Variants of a nanobody against a SpoVT-AbrB domain-containing protein

The target is a SpoVT-AbrB domain-containing protein, and the sequence used here may represent a single domain of it.

Target sequence: MSGDKKKKTKRTVKGQLVLKTFARTTKSESLGVYLQTAEESFLIRPAAGNPFMDNPLAALAGKFIEATGRKSDYVFFADSWKEIPEDEAR

The site combines strands and loops, and it offers aromatic and aliphatic side chains interspersed with charged ones. The binder is a nanobody (VHH) of 123 residues, numbered sequentially and not by an antibody scheme.

Starting design: QVQLVESGGGLVQPGGSLRLSCAASGRLFSGIMINWVRQPPGKGLEWVSGIDWSDYFWVYADSVEGRFTIIRDNDKKMVYLQMTSLKTEDTAVYYCAKDDVRSVIRTSRGPSEGQGTQVTVSS

In silico complex, binder last:
């Protein structure tokens, strides 16, 4: 299989970071980090994923950010992000 | 549970090539990435590359992009790291690790998940 034939397009998104629960196979709930934009809400994490560290975006929950990265079917993999004022996220 | 076993390390000269293998057992599903991380002598863990198990998504650290290729074979439950143009800075123990990209919290910390495979790049 060759992954480079369908490589996702890089894009910039803005919105509010929120923590939401979701079901796990062996437990009723787990936390995910979502970005709520004007059009949609999706899971977000750093693209560089050290599996031994928590998602650092969780510490910015409630804040508004601008992030640049690529979105898979279910997660936005952010290459970079920065905190922005609420009026810039709308 | 998923268990991951690394192999394919060795001693090579600068400019050489190696291919690392990561054999998975257990259940793999959508939302799981398989990552390569490495630990150089006397240093902490450094993330190298990751590939999504189900989607067409992969990513490299800047330090290895263009030299390393991550490859997935779902049928054989294998992930490979093809390394070329190796440098002395690439000397490290290499680990593969599962990452559930949907969860915010990790419970496991450090290299207790596998024994890794040693890559030594030396003249």
């Amino acid at each position: 299989m060759s992954g480079d034939k369908k490589k996702k397009t890089k894009r910039t998104v803005k919105g509010q970071l929120v923590l939401k629960t979701f079901a796990r196979t062996t437990k009723s709930e787990s936390l995910g980090v979502y970005l709520q934009t004007a059009e949609e809400s999706f899971l977000i994490r750093p693209a560089a994923g050290n599996p031994f560290m928590d998602n650092p975006l969780a510490a910015l929950a409630g804040k508004f950010i601008e992030a640049t990265g690529r979105k898979s079917d279910y997660v936005f993999f952010a290459d970079s992000w920065k905190e922005i004022p609420e009026d810039e996220a709308r | 549970q998923v268990q991951l076993v690394e192999s394919g390390g060795g001693l090579v000269q600068p400019g050489g090539s190696l291919r690392l293998s990561c054999a998975a057992s257990g259940r793999l599903f959508s939302g799981i990435m398989i990552n390569w991380v490495r630990q150089p002598p006397g240093k902490g863990l450094e993330w190298v590359s990751g590939i999504d198990w189900s989607d067409y998504f992969w990513v490299y650290a800047d330090s290895v992009e263009g030299r390393f290729t991550i490859i997935r074979d779902n049928d054989k439950k294998m992930v490979y790291l093809q390394m070329t143009s190796l440098k002395t800075e690439d000397t490290a123990v290499y680990y593969c690790a599962k990452d559930d990209v949907r969860s915010v919290i990790r419970t496991s910390r450090g290299p207790s998940e596998g024994q890794g495979t040693q890559v030594t790049v030396s003249s």

The target's strands contribute L31, L43, R45 and F77. Its loops contribute F22, a stretch from A47 to N55 that includes P51 and F52, and another from S72 to V75. All structures and outcomes here are computed predictions, not laboratory measurements. Each variant is made from the running best, initially the starting design, and is compared with it. Mutations always refer to the binder.

1. The first variant combines G31M and V104L. The backbone of G31 hydrogen-bonds to target Y74, while V104 forms backbone hydrogen bonds with target L31 and N55 and lies against L31, V33 and A58. Predicted affinity decreases, and the starting design remains the running best. The variant has no reliable modelled pose, so its contacts cannot be read. Both side chains grow, and crowding at either position is a possible cause.

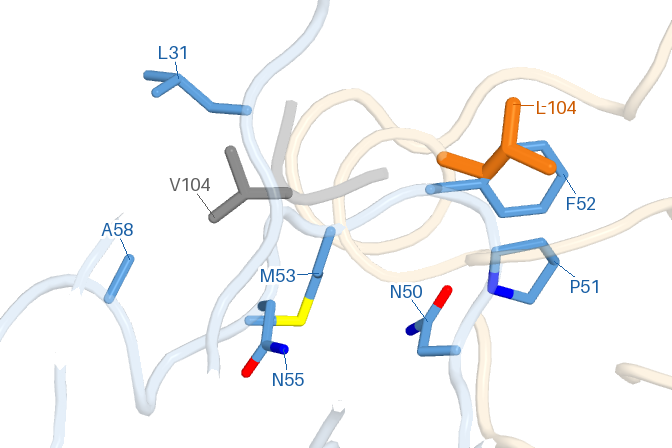
V104L is shown with the variant laid onto the earlier design's pose, the old side chain gray, the new one orange and target residues, including L31, N55 and A58, blue. These views use one predicted model apiece and draw its polar contacts as dashes; the text goes by what most predictions agree on, which may be fewer bonds.

2. G31W is paired with I105R. G31 has its backbone bond to target Y74, and I105 only grazes target D54. The pair is predicted to strengthen binding, and both mutations are carried forward. W31 rests against Y74 in place of the hydrogen bond, and R105 lies at the edge of contact with target E29 and D54. Aromatic packing and a positive charge near acidic residues could each help, but their shares cannot be separated.

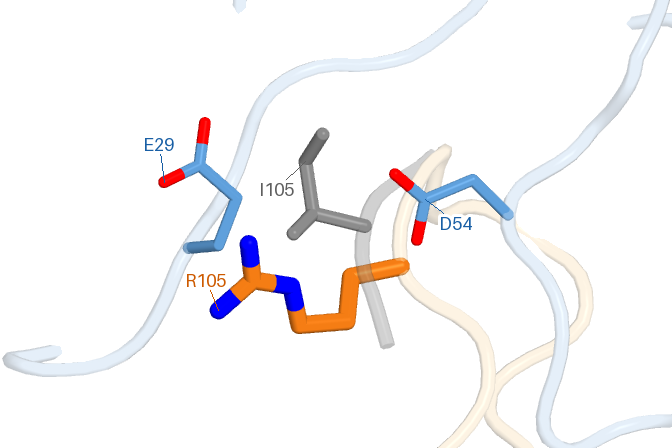
I105R is shown beside target E29 and D54.

3. V59F and S103I enlarge residues that touch target A47 and F22, respectively. Predicted binding is essentially unchanged, and neither mutation is kept. Both positions retain their partners, with F59 also reaching target F77 and I103 reaching target S30. Elsewhere binder F57 gains contacts, but binder D55 loses its salt bridge to target K8 and binder V37 leaves target F52. The gains and losses may cancel.

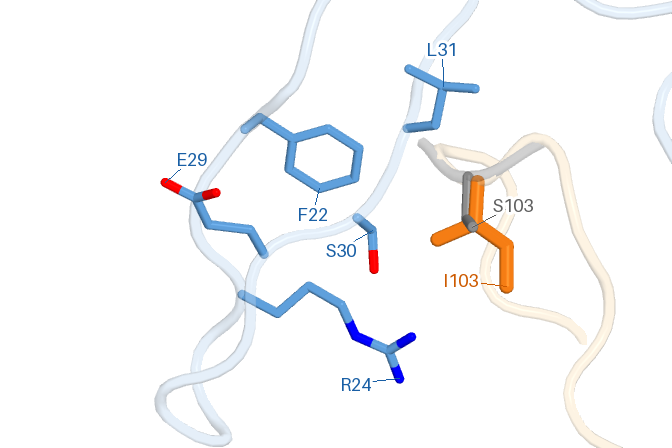
S103I is shown with target F22, R24, E29, S30 and L31.

4. D55Y and Y56F change adjacent residues. D55 forms a salt bridge with target K8 and hydrogen-bonds to target S72 and the backbone of D73, whereas Y56 has no consistent partner. Predicted affinity decreases sharply, and the running best stands. The variant cannot be placed on the target with confidence. Replacing a small, hydrogen-bonded carboxylate with a bulky ring seems the likelier cause, although Y56F may contribute.

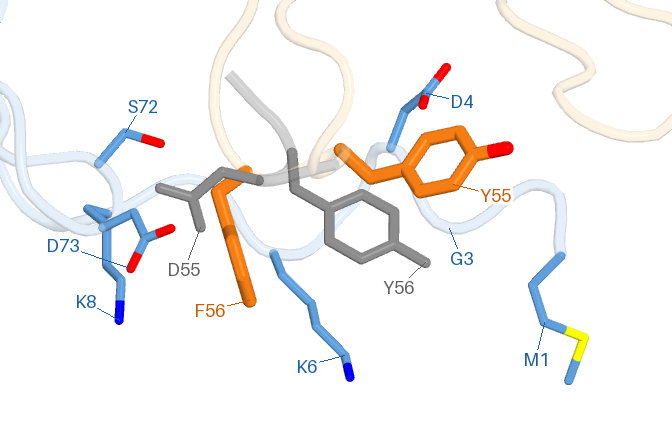
D55Y and Y56F are shown among target residues including D4, K8, S72 and D73.

5. D100R and R102K fall in the nanobody's long third binding loop. D100 lightly brushes target F22 and R45, and R102 lies against target F22 and L43. Predicted binding is greatly reduced, and the pair is dropped. No dependable pose emerges. An arginine at position 100 might be repelled by target R45, and lysine at 102 keeps the charge but lacks the flat guanidinium group that suits an aromatic neighbour.

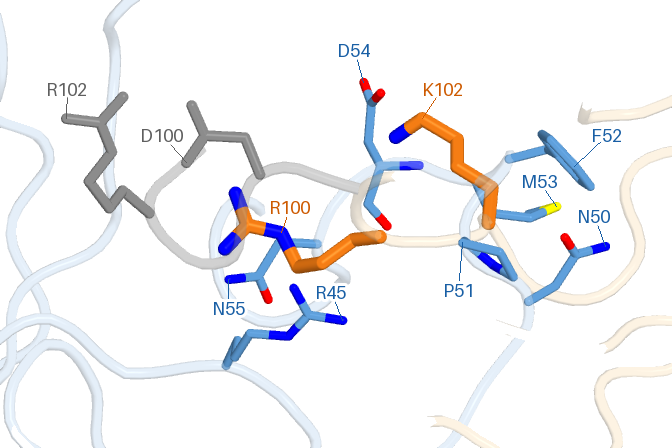
R102K and D100R are shown with the variant laid onto the earlier design's pose, near target R45 and N50 through N55.

6. The next variant carries V101F and T107M. V101 sits against target R45, V75 and F77, and T107 against target F52. Together they are predicted to weaken binding, so neither is retained. F101 still touches V75 and F77 but exchanges its packing against R45 for a backbone hydrogen bond. M107 keeps F52 and adds packing and a backbone bond with target P51, while binder N35 and D99 lose contact with that proline. The larger side chains may be displacing their neighbours.

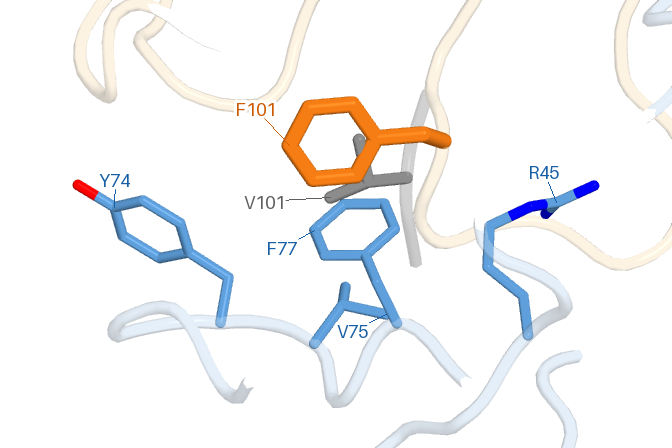
V101F is shown with target R45, Y74, V75 and F77.

7. R102N accompanies T107L, replacing the arginine that covers target F22 and L43 and the threonine beside target F52. There is a large decrease in predicted affinity, and the running best is unchanged. The modelled complex is too uncertain to yield contacts. Asparagine may be too short to span the surface that arginine covers, and leucine may be too bulky for position 107.

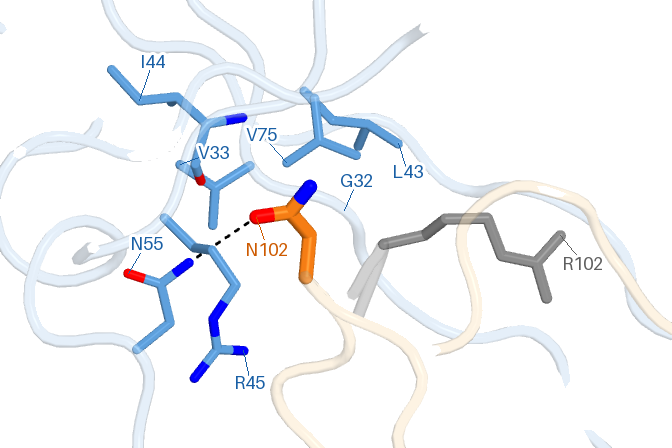
R102N is shown with target residues including V33, L43, R45 and V75.

8. W31V and M33K are made together. W31 leans on target Y74, and M33 makes only glancing contact with target A47 and F77. The combination is predicted to weaken binding severely and is set aside. With no trustworthy pose, the reasons are conjecture: valine offers Y74 much less surface than tryptophan does, and lysine brings a charge to a nonpolar patch close to target R45.

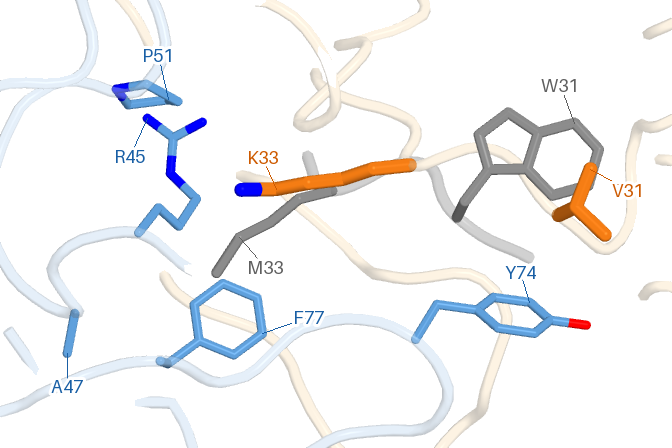
M33K and W31V are shown with target R45, A47, P51, Y74 and F77.

9. W58E, on its own, replaces a tryptophan that lies against target K5 and K7. Predicted affinity increases, and this variant becomes the running best. E58 makes only marginal contact with K5, while binder F57 and V59 gain contacts with target A47 and A48, respectively. A negative charge plausibly suits the target's lysine-rich amino terminus, and removing the large ring may also let the neighbouring residues settle.

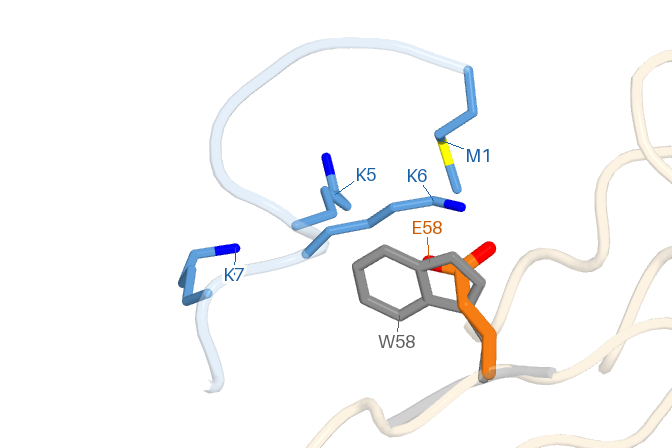
W58E is shown with target M1, K5, K6 and K7.

10. R102G removes the side chain that rests on target F22 and L43. Predicted binding is much reduced, so the arginine stays. The variant finds no well-defined position on the target. Because the mutation is made alone, the loss belongs to position 102. It probably reflects the missing packing against F22 and L43, perhaps compounded by the flexibility that glycine gives a loop.

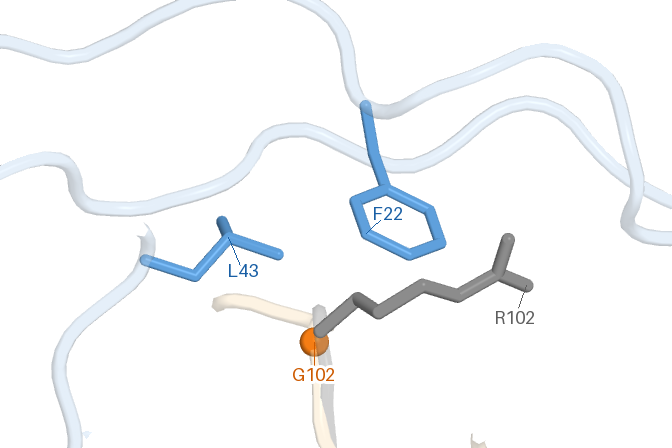
R102G is shown beside target F22 and L43.

11. V104D is also a single mutation. In the running best, V104 makes backbone bonds with target L31 and N55 and nestles among L31, G32, D54 and A58. Predicted affinity decreases steeply, and valine is retained. No credible pose is available, but the surroundings suggest a reason. A carboxylate would have to shed water to enter a largely nonpolar niche, where it would meet the like charge of target D54.

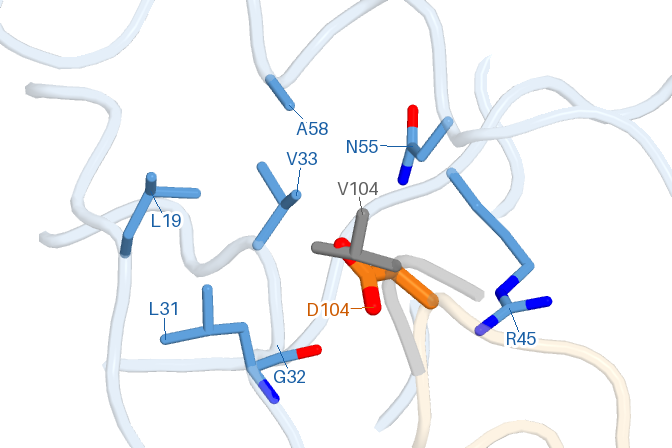
V104D is shown among target residues including L31, G32, V33, N55 and A58.

12. S30R is combined with R102E. Binder S30 both touches and hydrogen-bonds to target Y74, and R102 contacts target F22 and L43. These mutations are predicted to weaken binding greatly and are not carried forward. The binder's placement is uncertain. Glutamate shortens the side chain at 102 and reverses its charge, which could suffice given the result with glycine, but losing the serine's hydrogen bond may matter too.

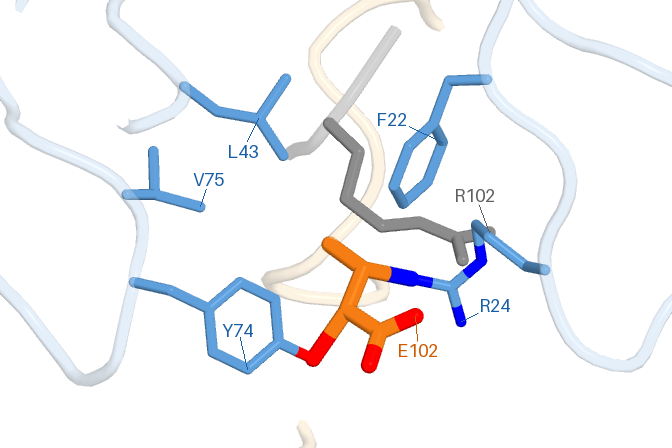
R102E is shown with target F22, R24, L43, Y74 and V75.

13. R106L replaces an arginine that lies against target P51 and R45, close to the latter's positive charge. Predicted binding is strongly reduced, and R106 is kept. L106 touches target P51 and F52, but binder T107 loses F52, binder V104 loses target D54, and the salt bridge from binder D55 to target K8 disappears. The arginine may help position the loop, a role that would outweigh the cost of having like charges close together.

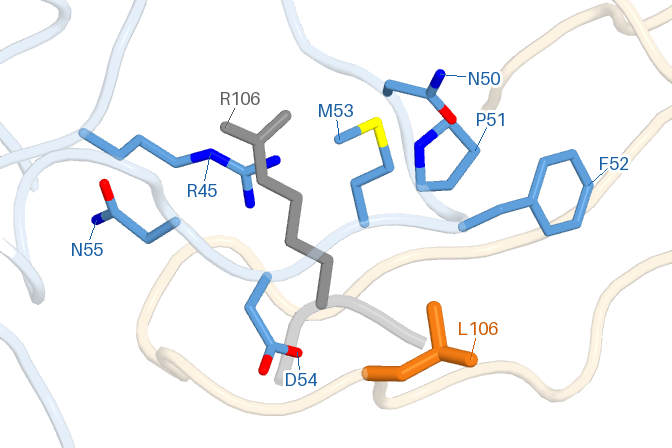
R106L is shown with target R45 and the loop from N50 to N55.

14. R102E is now paired with V104T. R102 covers target F22 and L43, while V104 fills the niche by target L31 and A58 and bonds to the backbones of L31 and N55. Predicted affinity decreases by a wide margin, leaving the running best in place. No contacts can be assigned reliably. Threonine preserves valine's shape but brings a hydroxyl into nonpolar surroundings, although any cost of this cannot be separated from that of losing the arginine.

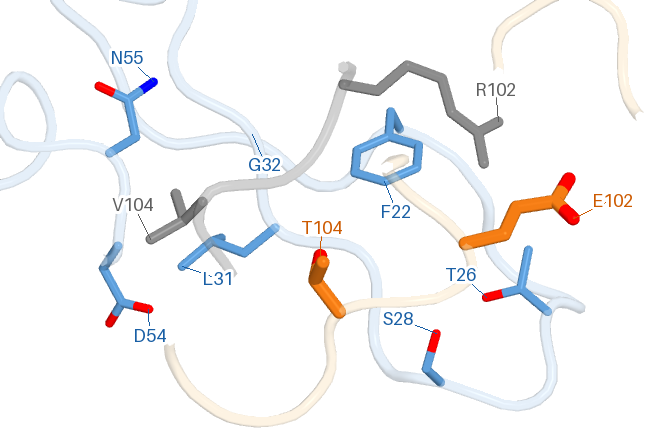
V104T and R102E are shown with the variant laid onto the earlier design's pose, near target residues including F22, L31, G32 and N55.

15. D52M and T107S come together. Binder D52 is scarcely in contact with target S72 and F77, and T107 lies against target P51 and F52. Predicted binding is improved, and both mutations enter the running best. M52 packs against F77, and S107 keeps F52 while forming a backbone hydrogen bond with P51, although binder W47, F57 and V59 give up some contacts. Methionine probably suits the aromatic F77 better than aspartate does, and serine may let the loop approach more closely. Neither is tested alone, and the same backbone bond appears in variant 6 without a net gain.

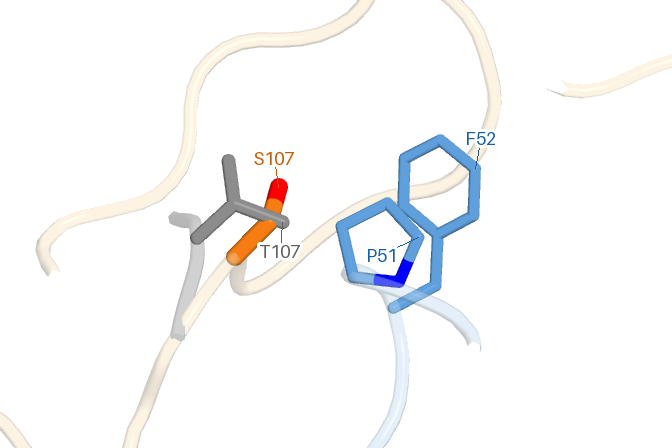
T107S is shown beside target P51 and F52.

16. E58Q removes the charge from a glutamate that now just reaches target R70. Predicted affinity decreases, and E58 stays. Q58 has the same faint contact with R70. Farther away, binder V101 loses target R45, binder V104 loses target D54, and binder R106 trades its hydrogen bond to target G49 for packing against F52 and M53. Since glutamine and glutamate are nearly the same size, the result suggests that attraction to the target's basic residues helps even without a close salt bridge.

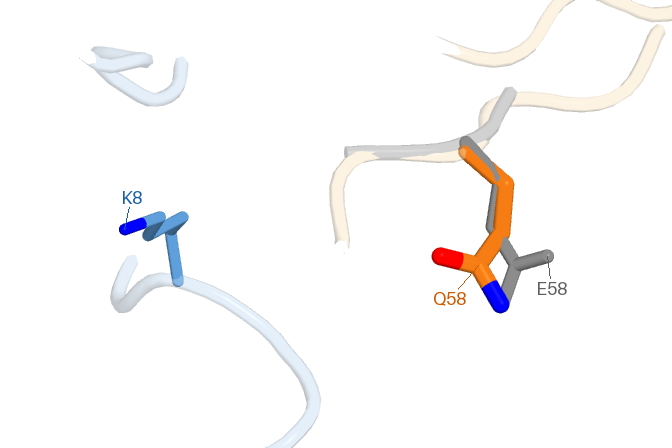
E58Q is shown with target K8.

17. P111L alters a proline that rests against target F52. The mutation is predicted to weaken binding and is not adopted. L111 still touches F52, but binder A97 no longer does. Binder V104 also loses target D54, and binder R106 loses its bond to the backbone of target G49. Proline's rigidity may hold the base of the long loop in a shape that supports these contacts.

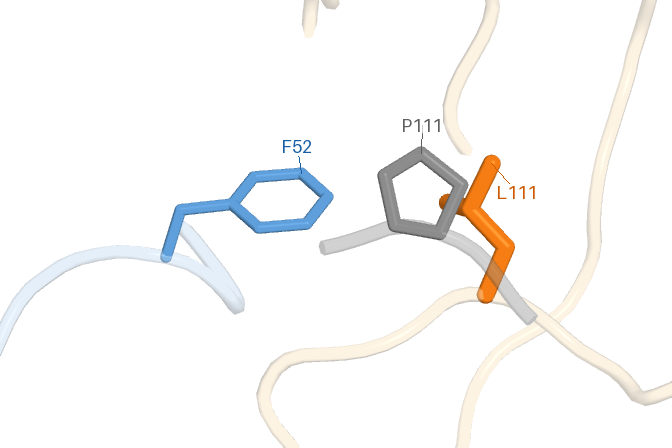
P111L is shown beside target F52.

18. Y56Q is joined by V101L. Y56 skims target D4, and V101 fits against target R45, V75 and F77. Predicted binding is greatly reduced, and neither mutation is kept. Q56 packs against D4, L101 retains valine's partners, and binder W47, F57 and A97 gain contacts. However, binder S30 and W31 both lose hold of target Y74. The longer leucine may shift the fit around that tyrosine, though the contacts at the mutated positions do not themselves explain the loss.

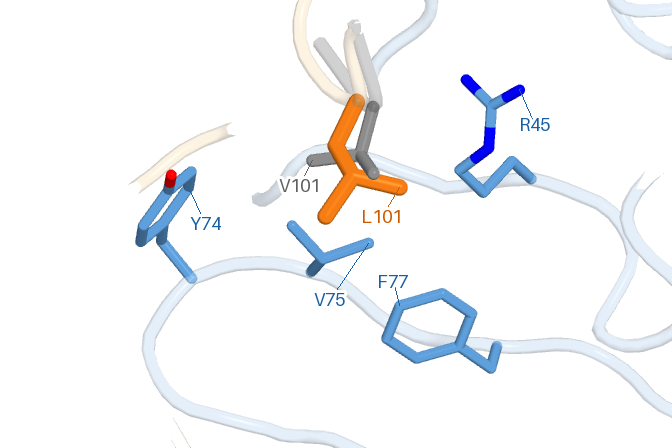
V101L is shown with target R45, Y74, V75 and F77.

The best design overall is variant 15, which differs from the start by G31W, D52M, W58E, I105R and T107S. Its predicted binding is far stronger than that of the starting design, and its interface is modelled with moderate confidence.

Final design: QVQLVESGGGLVQPGGSLRLSCAASGRLFSWIMINWVRQPPGKGLEWVSGIMWSDYFEVYADSVEGRFTIIRDNDKKMVYLQMTSLKTEDTAVYYCAKDDVRSVRRSSRGPSEGQGTQVTVSS

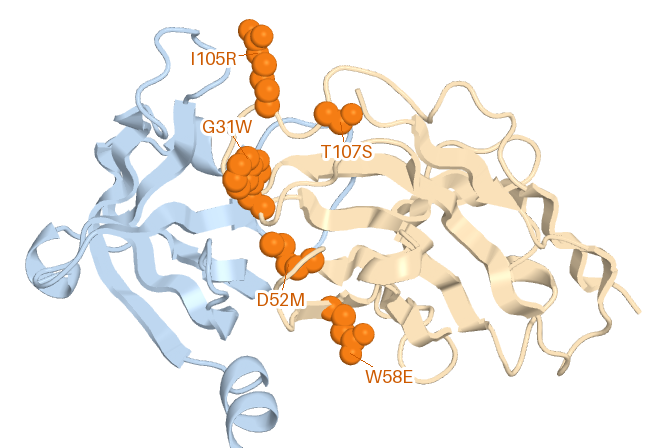
The whole final complex is shown with the target pale blue, the binder pale orange and the side chains that differ from the start as orange spheres.

The predictions favor a binder whose long third loop carries the core of the interface. That means arginine at 102 across target F22 and L43, valine at 104 in the niche by target L31 and A58, and arginine at 106 against target P51, bonded to the backbone of G49 and N50. Proline is favored at 111, beside target F52. Single mutations support each of these choices. Paired mutations suggest, less firmly, compact side chains at 101 and 107, namely valine and serine. In the final model, binder D99 and R105 add salt bridges to target R45 and E29, respectively.

Outside that loop, the predictions favor glutamate at 58, near the target's basic residues. With the same caution about pairs, they also favor serine at 30 and tryptophan at 31 against target Y74, methionine at 33 and 52 against target F77, and aspartate at 55 beside target S72 and D73. They disfavor replacing R102 or R106, placing a negative charge at 104 and neutralizing E58. Extra bulk at 55, 101, 104 or 107 appears only in variants with lower predicted affinity, even where it brings new contacts.